Side-chain swaps in a minibinder for a Pandoraea universal stress protein

The target is a universal stress protein from Pandoraea.

Target sequence: MYRNILVAFDASPPSETALTHAARLAKALGASLRVAYVEVDPALYFPLMAAVLPSVADMQNALNAETMAVREAALDILAREGVAADFATLPLMDSHMHIADRVLTEARRVDADLVVTGSHGHRGLARVALGSEANRMLQHADRPVLIVKLPRP

Starting minibinder sequence: PSLDELLDFAEHFADLAKRMLRYKYGKDVPLSDIIVQEGDAMIVRLHIPRKVVSKEDLERIEKKKNTNPHVDYEVSEDYVTQIFRFDENVL

Computed backbone of the complex, before any changes:
Amino acid sequence: MYRNILVAFDASPPSETALTHAARLAKALGASLRVAYVEVDPALYFPLMAAVLPSVADMQNALNAETMAVREAALDILAREGVAADFATLPLMDSHMHIADRVLTEARRVDADLVVTGSHGHRGLARVALGSEANRMLQHADRPVLIVKLPRP
Amino acid sequence: PSLDELLDFAEHFADLAKRMLRYKYGKDVPLSDIIVQEGDAMIVRLHIPRKVVSKEDLERIEKKKNTNPHVDYEVSEDYVTQIFRFDENVL
């Protein structure tokens, strides 16, 4: 069955649910688990991002703080589930590259045999069944994908 | 870029901008945004509580408006709204 599971994680509620399910699945199967956070550098949206109020130094500090917070959120979930996992911070290479593309690239690099993701990221549009990144992952994946949804309200 | 691509850029930009601002102003600051289509462009309206925006920050916003045709701002009693236009010429 699955032996090497990669889960996309950004600390949004859907991704927290996805990590919880991935951790439980890895534990049940005796599989390895890798948590992947795609880090989006504000510089990719320059010059418009430079017009938002943080200075360049503030932007780098904010990016670093966000990465640490995401890592801590993942570690909290992993500890609660009693599962060890590797944590990878993956840079987004350019503004036209989608987060889904970066996740699938990592899945190929580490030979993951299952990719797990939430149905939405931080900006979930309630009327849309799947966010754009989950949709793109399904369209472009060359391996099994597990999409985890939050329960309907 | 297509309108769908502009919307994707605008959405990711808005999310990232709010996270940067929460780092600057605190994680509990009530930031919000609205994204609207205006012709062949996507407009992000980013609402920041007026009380957290310093005089120095307003001066920075004004400088950027004067040098970048894709940015604007509005000040109300309750908010400073930063406005960003995503069209074929952005980036």

All structures here are computed, and the effects on binding are estimates drawn from them that no experiment has tested.

What happens if the starting binder takes Phe13→Met and Asp15→Thr in its first helix, together with Asp33→Tyr in its first strand? The modelled interface deteriorates sharply. The start therefore remains the template, the best design so far, on which each step builds. There, Phe13 nestles among the target's Tyr45, Leu48, Met49 and Val52, while Asp15 and Asp33 form salt bridges with the target's Arg123. The variant cannot be placed reliably, so its contacts are unknown. Losing an aromatic anchor along with the charges that hold the arginine is a plausible cause, though the swaps cannot be judged separately.

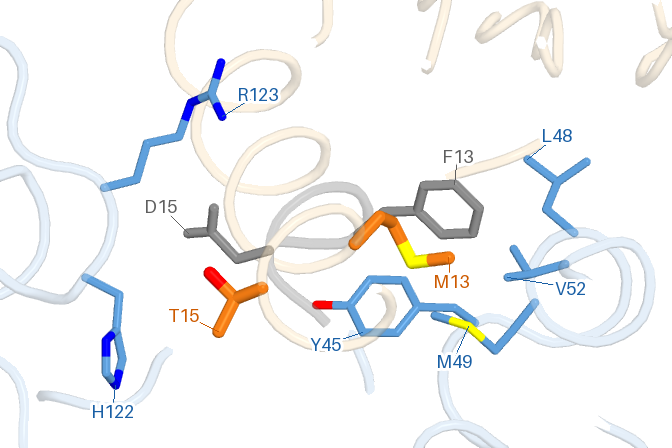
Phe13→Met and Asp15→Thr are laid onto the starting pose, with old side chains gray, new ones orange, and target residues including Tyr45, Met49 and Arg123 blue. The close-ups each come from a single predicted structure, whose polar contacts are dashed; the text goes by what most predictions agree on, which may be fewer bonds.

How does the binder respond to Ile61→Leu in its second helix? Predicted binding is about the same, and the template stays. Both side chains rest against the target's Leu53, and the binder's Phe84 picks up a contact with target Leu48. Isoleucine and leucine are equally large and similarly hydrophobic, so this position seems indifferent to where the chain branches.

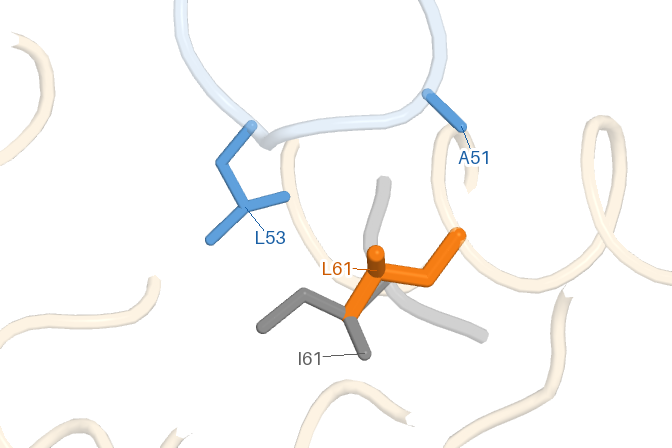
Ile61→Leu is shown beside the target's Ala51 and Leu53.

What about Asp8→Val with Ala14→Glu, both in the first helix? This pair is predicted to weaken binding and is set aside. In the template, Asp8 only grazes the target's His98 and Ser132, and Ala14 hardly reaches its Arg123. The variant has no dependable pose, so contacts cannot explain the result. Valine suits helices poorly, and glutamate needs much more room than alanine; either could contribute.

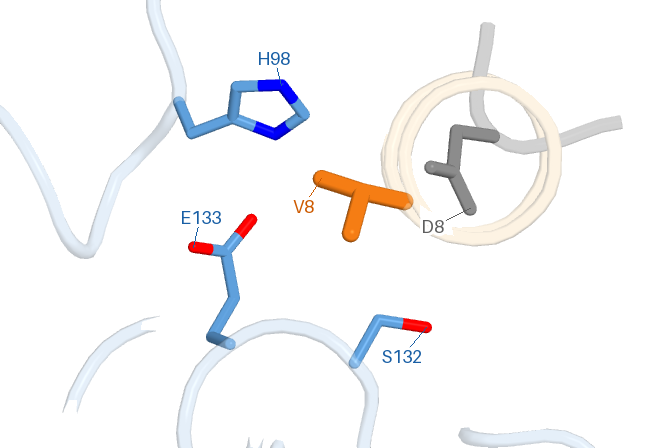
Asp8→Val appears with the target's His98, Ser132 and Glu133.

Suppose the first helix takes His12→Trp and Phe13→Leu: what follows? The modelled interface is about as good as before, so neither swap is kept. Trp12 trades the histidine's hydrogen bond to target Glu133 for packing against target Val40 and Tyr45. Leu13 retains only Met49 from the target patch that phenylalanine covers. Elsewhere, the binder's Asp8 gains a salt bridge to target Arg127, while its Leu16 loses target Met49. A gain at position 12 may offset a loss at 13, but both swaps could also be nearly neutral.

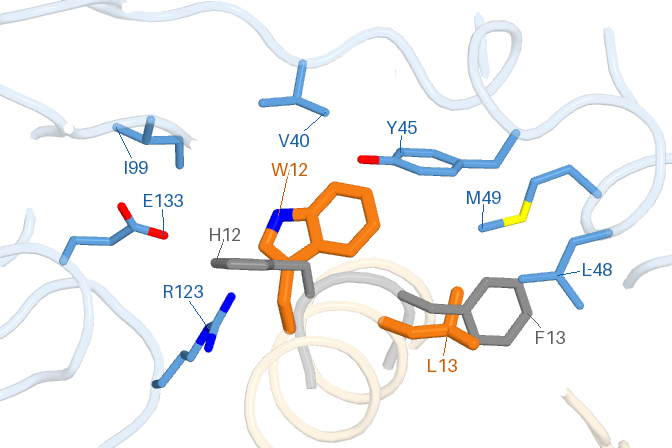
His12→Trp and Phe13→Leu are drawn among target residues including Val40, Tyr45, Met49 and Glu133.

What does Arg60→Trp do in the second helix? It leaves expected binding essentially level, and the template stands. Arg60 merely brushes the target's Leu53, Pro54 and Ser55, whereas tryptophan lies against its Ala51 and Pro54. Around that target alanine, the binder's Tyr73 gains a hydrogen bond to the backbone, but Gln82 loses its own and Lys64 loses contact. The ring seems to rearrange this region without a net benefit.

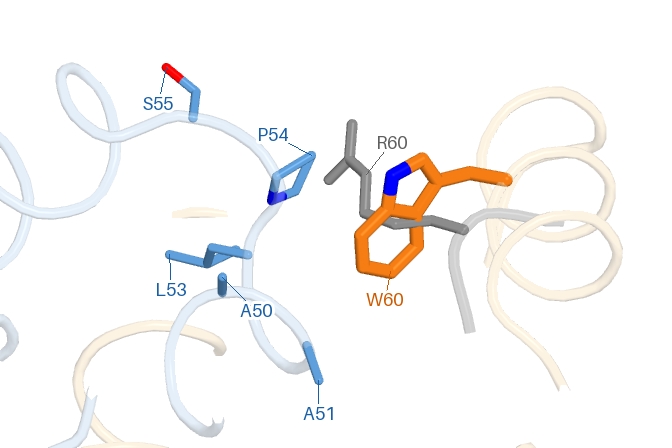
Arg60→Trp is shown near the target's Ala50, Ala51, Leu53, Pro54 and Ser55.

And Arg60→Ile, at the same position? This variant is expected to be a stronger binder and becomes the template. Ile60 makes no lasting contact with the target, so direct packing does not explain the gain. The changes lie elsewhere: binder Met20 reaches target Met59, binder Phe84 reaches target Leu48, and binder Tyr23 exchanges target Ala65 for Asp58. Perhaps a compact hydrophobic residue helps the binder settle in a way that neither arginine nor bulky tryptophan does.

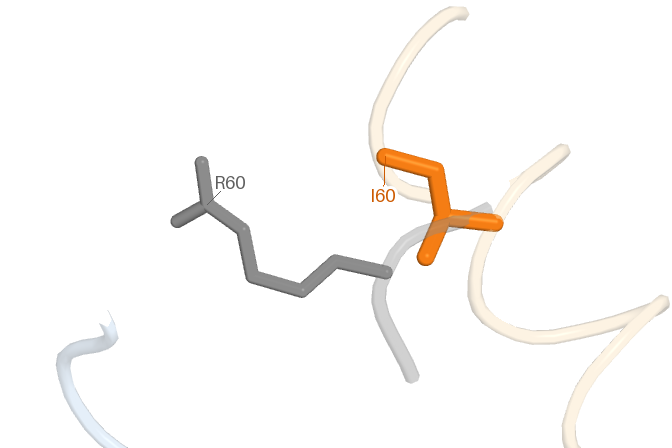
Arg60→Ile is shown with the old binder laid onto the new pose and no target residue near enough to draw.

Does lengthening a first-helix acid, with Asp8→Glu, change anything? Predicted binding hardly moves, and the template keeps Asp8. Aspartate only skims the target's Ser132, while glutamate reaches far enough to lean on it and form a hydrogen bond. That reach also brings its negative charge close to the target's Glu133, and the repulsion may cancel the benefit.

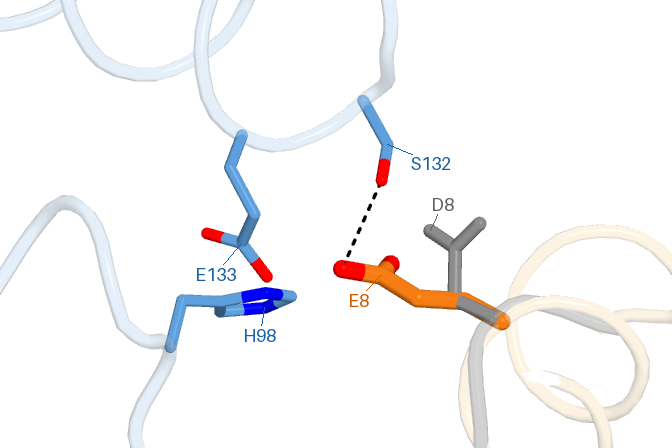
Asp8→Glu appears beside the target's His98, Ser132 and Glu133.

What comes of removing two charges from the first helix, with Asp8→Asn and Arg19→Ile? The modelled interface improves greatly, and both swaps enter the template. Asn8 sits against the target's His98 and hydrogen-bonds to it. Ile19 gives up the arginine's salt bridge to target Glu66 but still touches that residue. The binder also gains a contact between Ile35 and target Arg123, and loses that between Phe84 and target Leu48. A neutral amide plausibly suits position 8 because it can hydrogen-bond without bringing charge near the target's Glu133. Since the swaps arrive together, however, neither can claim the gain alone.

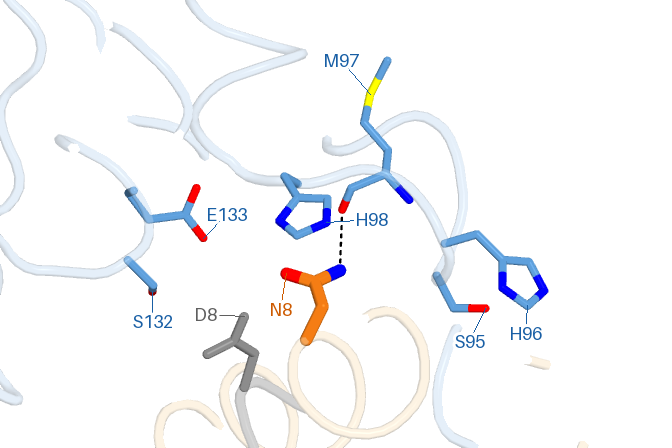
Asp8→Asn is drawn with the target's Ser95 to His98, Ser132 and Glu133.

How does the design fare with Asn8→Tyr and Leu16→Phe in the first helix, plus Val71→Leu in the third strand? It is expected to be a much weaker binder, and the template is unchanged. Tyr8 still touches target His98, but its hydrogen bonds now go to the target's Glu133 and Ile99 backbone. Phe16 keeps the leucine's contacts with target Val40 and Pro42 while losing Met49. Leu71 adds target Leu48 to the valine's contact with Ala51, and the binder's His12 stops packing against target Tyr45. The larger rings may disturb the seating of the first helix, although this step isolates no single cause.

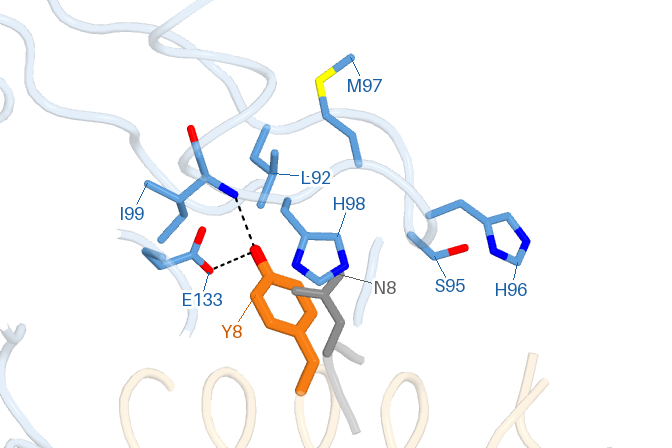
Asn8→Tyr is shown among target residues including His98, Ile99 and Glu133.

What if Asn8→Asp and His12→Ile in the first helix accompany Asp33→Glu in the first strand? Together they are predicted to weaken binding, so none is carried forward. Asp8 stays against target His98 but hydrogen-bonds to target Ser132 instead. Ile12 touches the target's Val40, Tyr45 and Ile99, yet cannot make the histidine's hydrogen bonds to Tyr45 and Glu133. Glu33 preserves the salt bridge with target Arg123. The restored charge at position 8 and the lost polar contacts at 12 are both reasonable suspects.

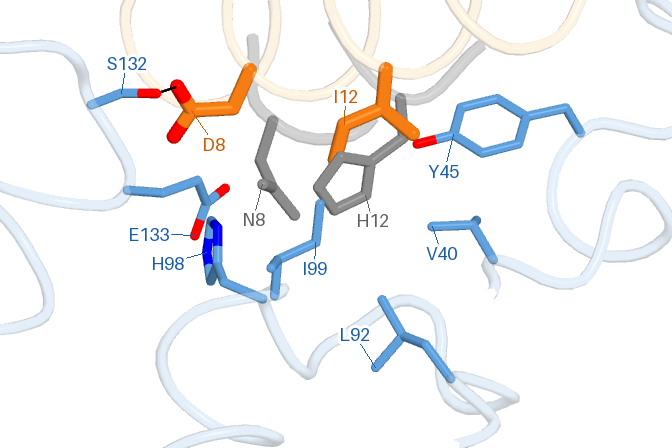
His12→Ile and Asn8→Asp appear with target residues including Val40, Tyr45, His98 and Ser132.

What is the effect of Phe86→Val in the fourth strand? The modelled interface holds roughly steady, and Phe86 stays in the template. The ring rests on the target's Leu48, which valine scarcely reaches. In the variant, the binder's Phe84 meets that leucine and its Leu91 meets target His96, while its Ile35 leaves target Arg123. Neighbouring side chains may be covering for the missing ring.

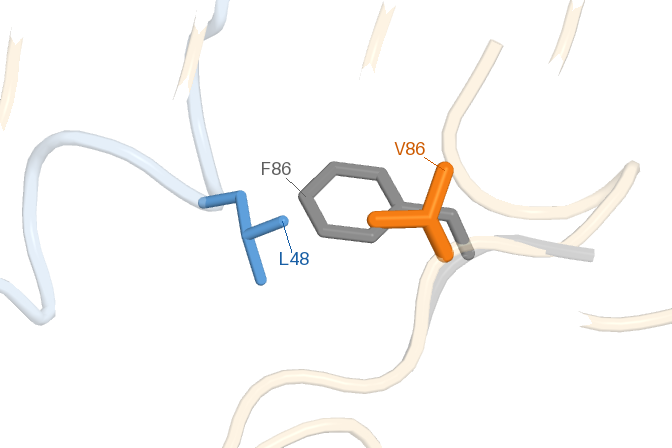
Phe86→Val is shown next to the target's Leu48.

Where does Phe9→Met, in the first helix, lead? The swap is predicted to strengthen binding and joins the template. Methionine touches the same target residues as phenylalanine, Tyr45 and Ser95. The additions are elsewhere, as the binder's Ile19, Phe84 and Phe86 meet the target's Ala62, Leu48 and Tyr45, respectively. A flexible chain in place of a rigid ring may let the surrounding surfaces fit more closely.

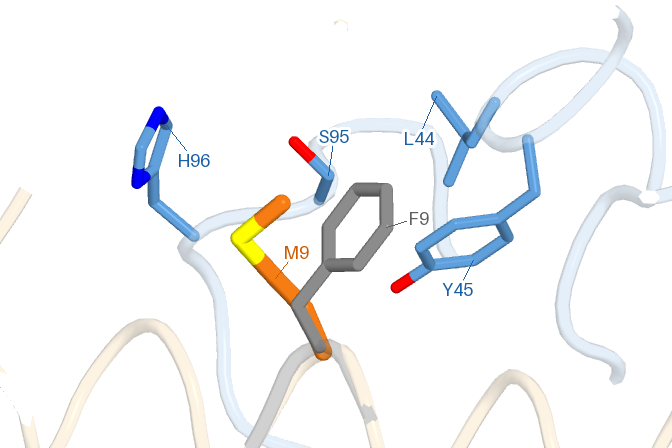
Phe9→Met is drawn with the target's Leu44, Tyr45, Ser95 and His96.

How much does Glu11→Ala matter in the same helix? Expected binding is much the same, and the template retains Glu11. Glutamate lies along the target's Arg123 without forming a salt bridge, and alanine all but loses that contact. Some packing disappears elsewhere, while hydrogen bonds appear from the binder's Met9 backbone to target Tyr45 and from its His12 to target Glu133. Glu11 thus seems dispensable, despite its oppositely charged neighbour.

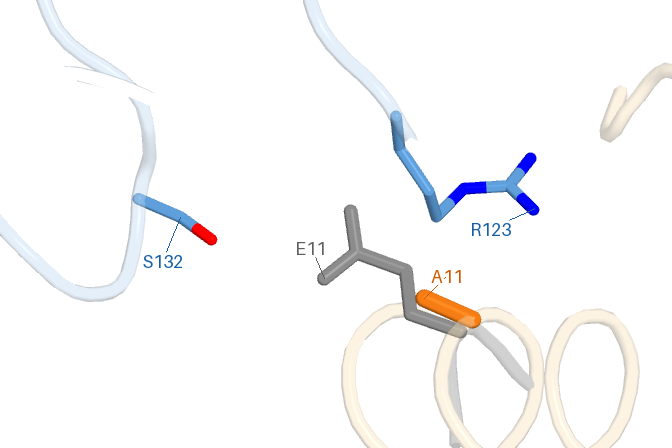
Glu11→Ala appears beside the target's Arg123 and Ser132.

What does the first-helix swap Leu16→Phe do by itself? The modelled interface deteriorates severely, and leucine stays. Leu16 fits among the target's Val40, Pro42, Tyr45 and Met49. Phenylalanine keeps Pro42 and Met49 and reaches Leu63, but loses Val40 and Tyr45. Both side chains are hydrophobic, so shape is the likely issue: a broad, flat ring seems unable to sit where branched leucine does. This swap may also account for much of the loss in the earlier step that includes it.

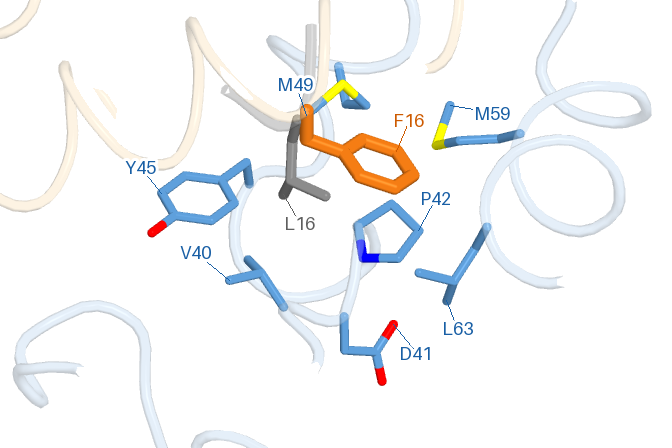
Leu16→Phe is shown among target residues including Val40, Pro42, Tyr45, Met49 and Leu63.

What results from Ile60→Trp and Thr67→Glu in the second helix, with Val71→Ile in the third strand? The variant is expected to be a stronger binder, and all three swaps pass into the template. Unlike Ile60, Trp60 engages the target, lying against Pro54 and hydrogen-bonding to the backbone of Ala50. Ile71 keeps target Ala51 and extends to Leu48. Position 67 has no persistent target contact before or after, and binder Ile19 loses target Ala62. Fuller coverage of this hydrophobic stretch could explain the gain, but no swap is isolated, and tryptophan at 60 brings no advantage over arginine in the earlier template.

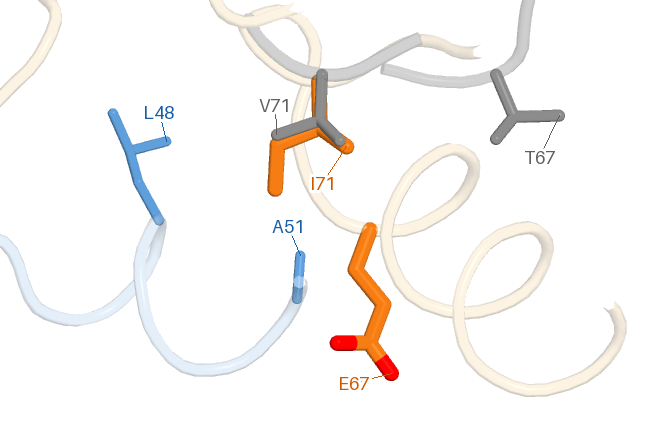
Val71→Ile and Thr67→Glu are drawn with the target's Leu48 and Ala51.

This template is the best design of the series and is expected to be a far stronger binder than the start. It differs by Asp8→Asn, Phe9→Met, Arg19→Ile, Arg60→Trp, Thr67→Glu and Val71→Ile.

Final sequence: PSLDELLNMAEHFADLAKIMLRYKYGKDVPLSDIIVQEGDAMIVRLHIPRKVVSKEDLEWIEKKKNENPHIDYEVSEDYVTQIFRFDENVL

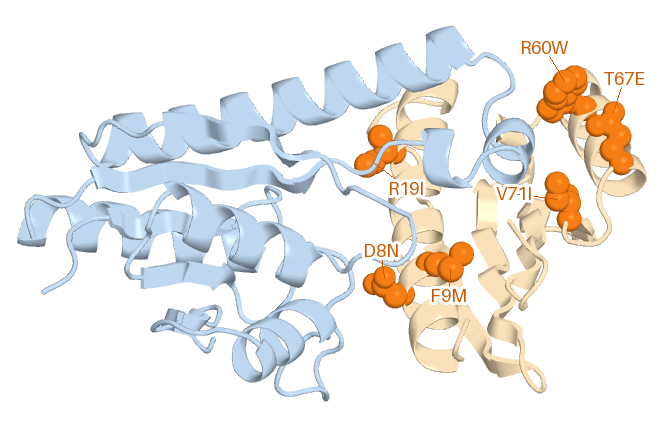
The final complex shows the target in pale blue and the binder in pale orange, with side chains that differ from the start as orange spheres.

What, then, does this target want from a binder? The predictions favor well-fitted hydrophobic side chains over its surface from Val40 to Pro54. The binder's first helix supplies Phe13, Leu16 and Met20, with leucine strongly preferred to phenylalanine at 16 and methionine preferred to phenylalanine at nearby position 9. From the strands, Ile71 and Phe84 cover the target's Leu48 and Ala51, while Trp60 reaches its Pro54 from the second helix. Binder positions 11, 61 and 86 tolerate the swaps tried.

Around that core, the predictions favor neutral Asn8 against the target's His98, in combination with Ile19 beside its Glu66. The best design also keeps His12 against the target's Tyr45 and Ile99, and acids at 15 and 33 paired with its Arg123, although none of these is varied alone. The clearest thing to avoid is phenylalanine at 16, along with removing the ring at 13 and both of those acids at once. More tentatively, the predictions favor keeping negative charge away from position 8, near the target's Glu133.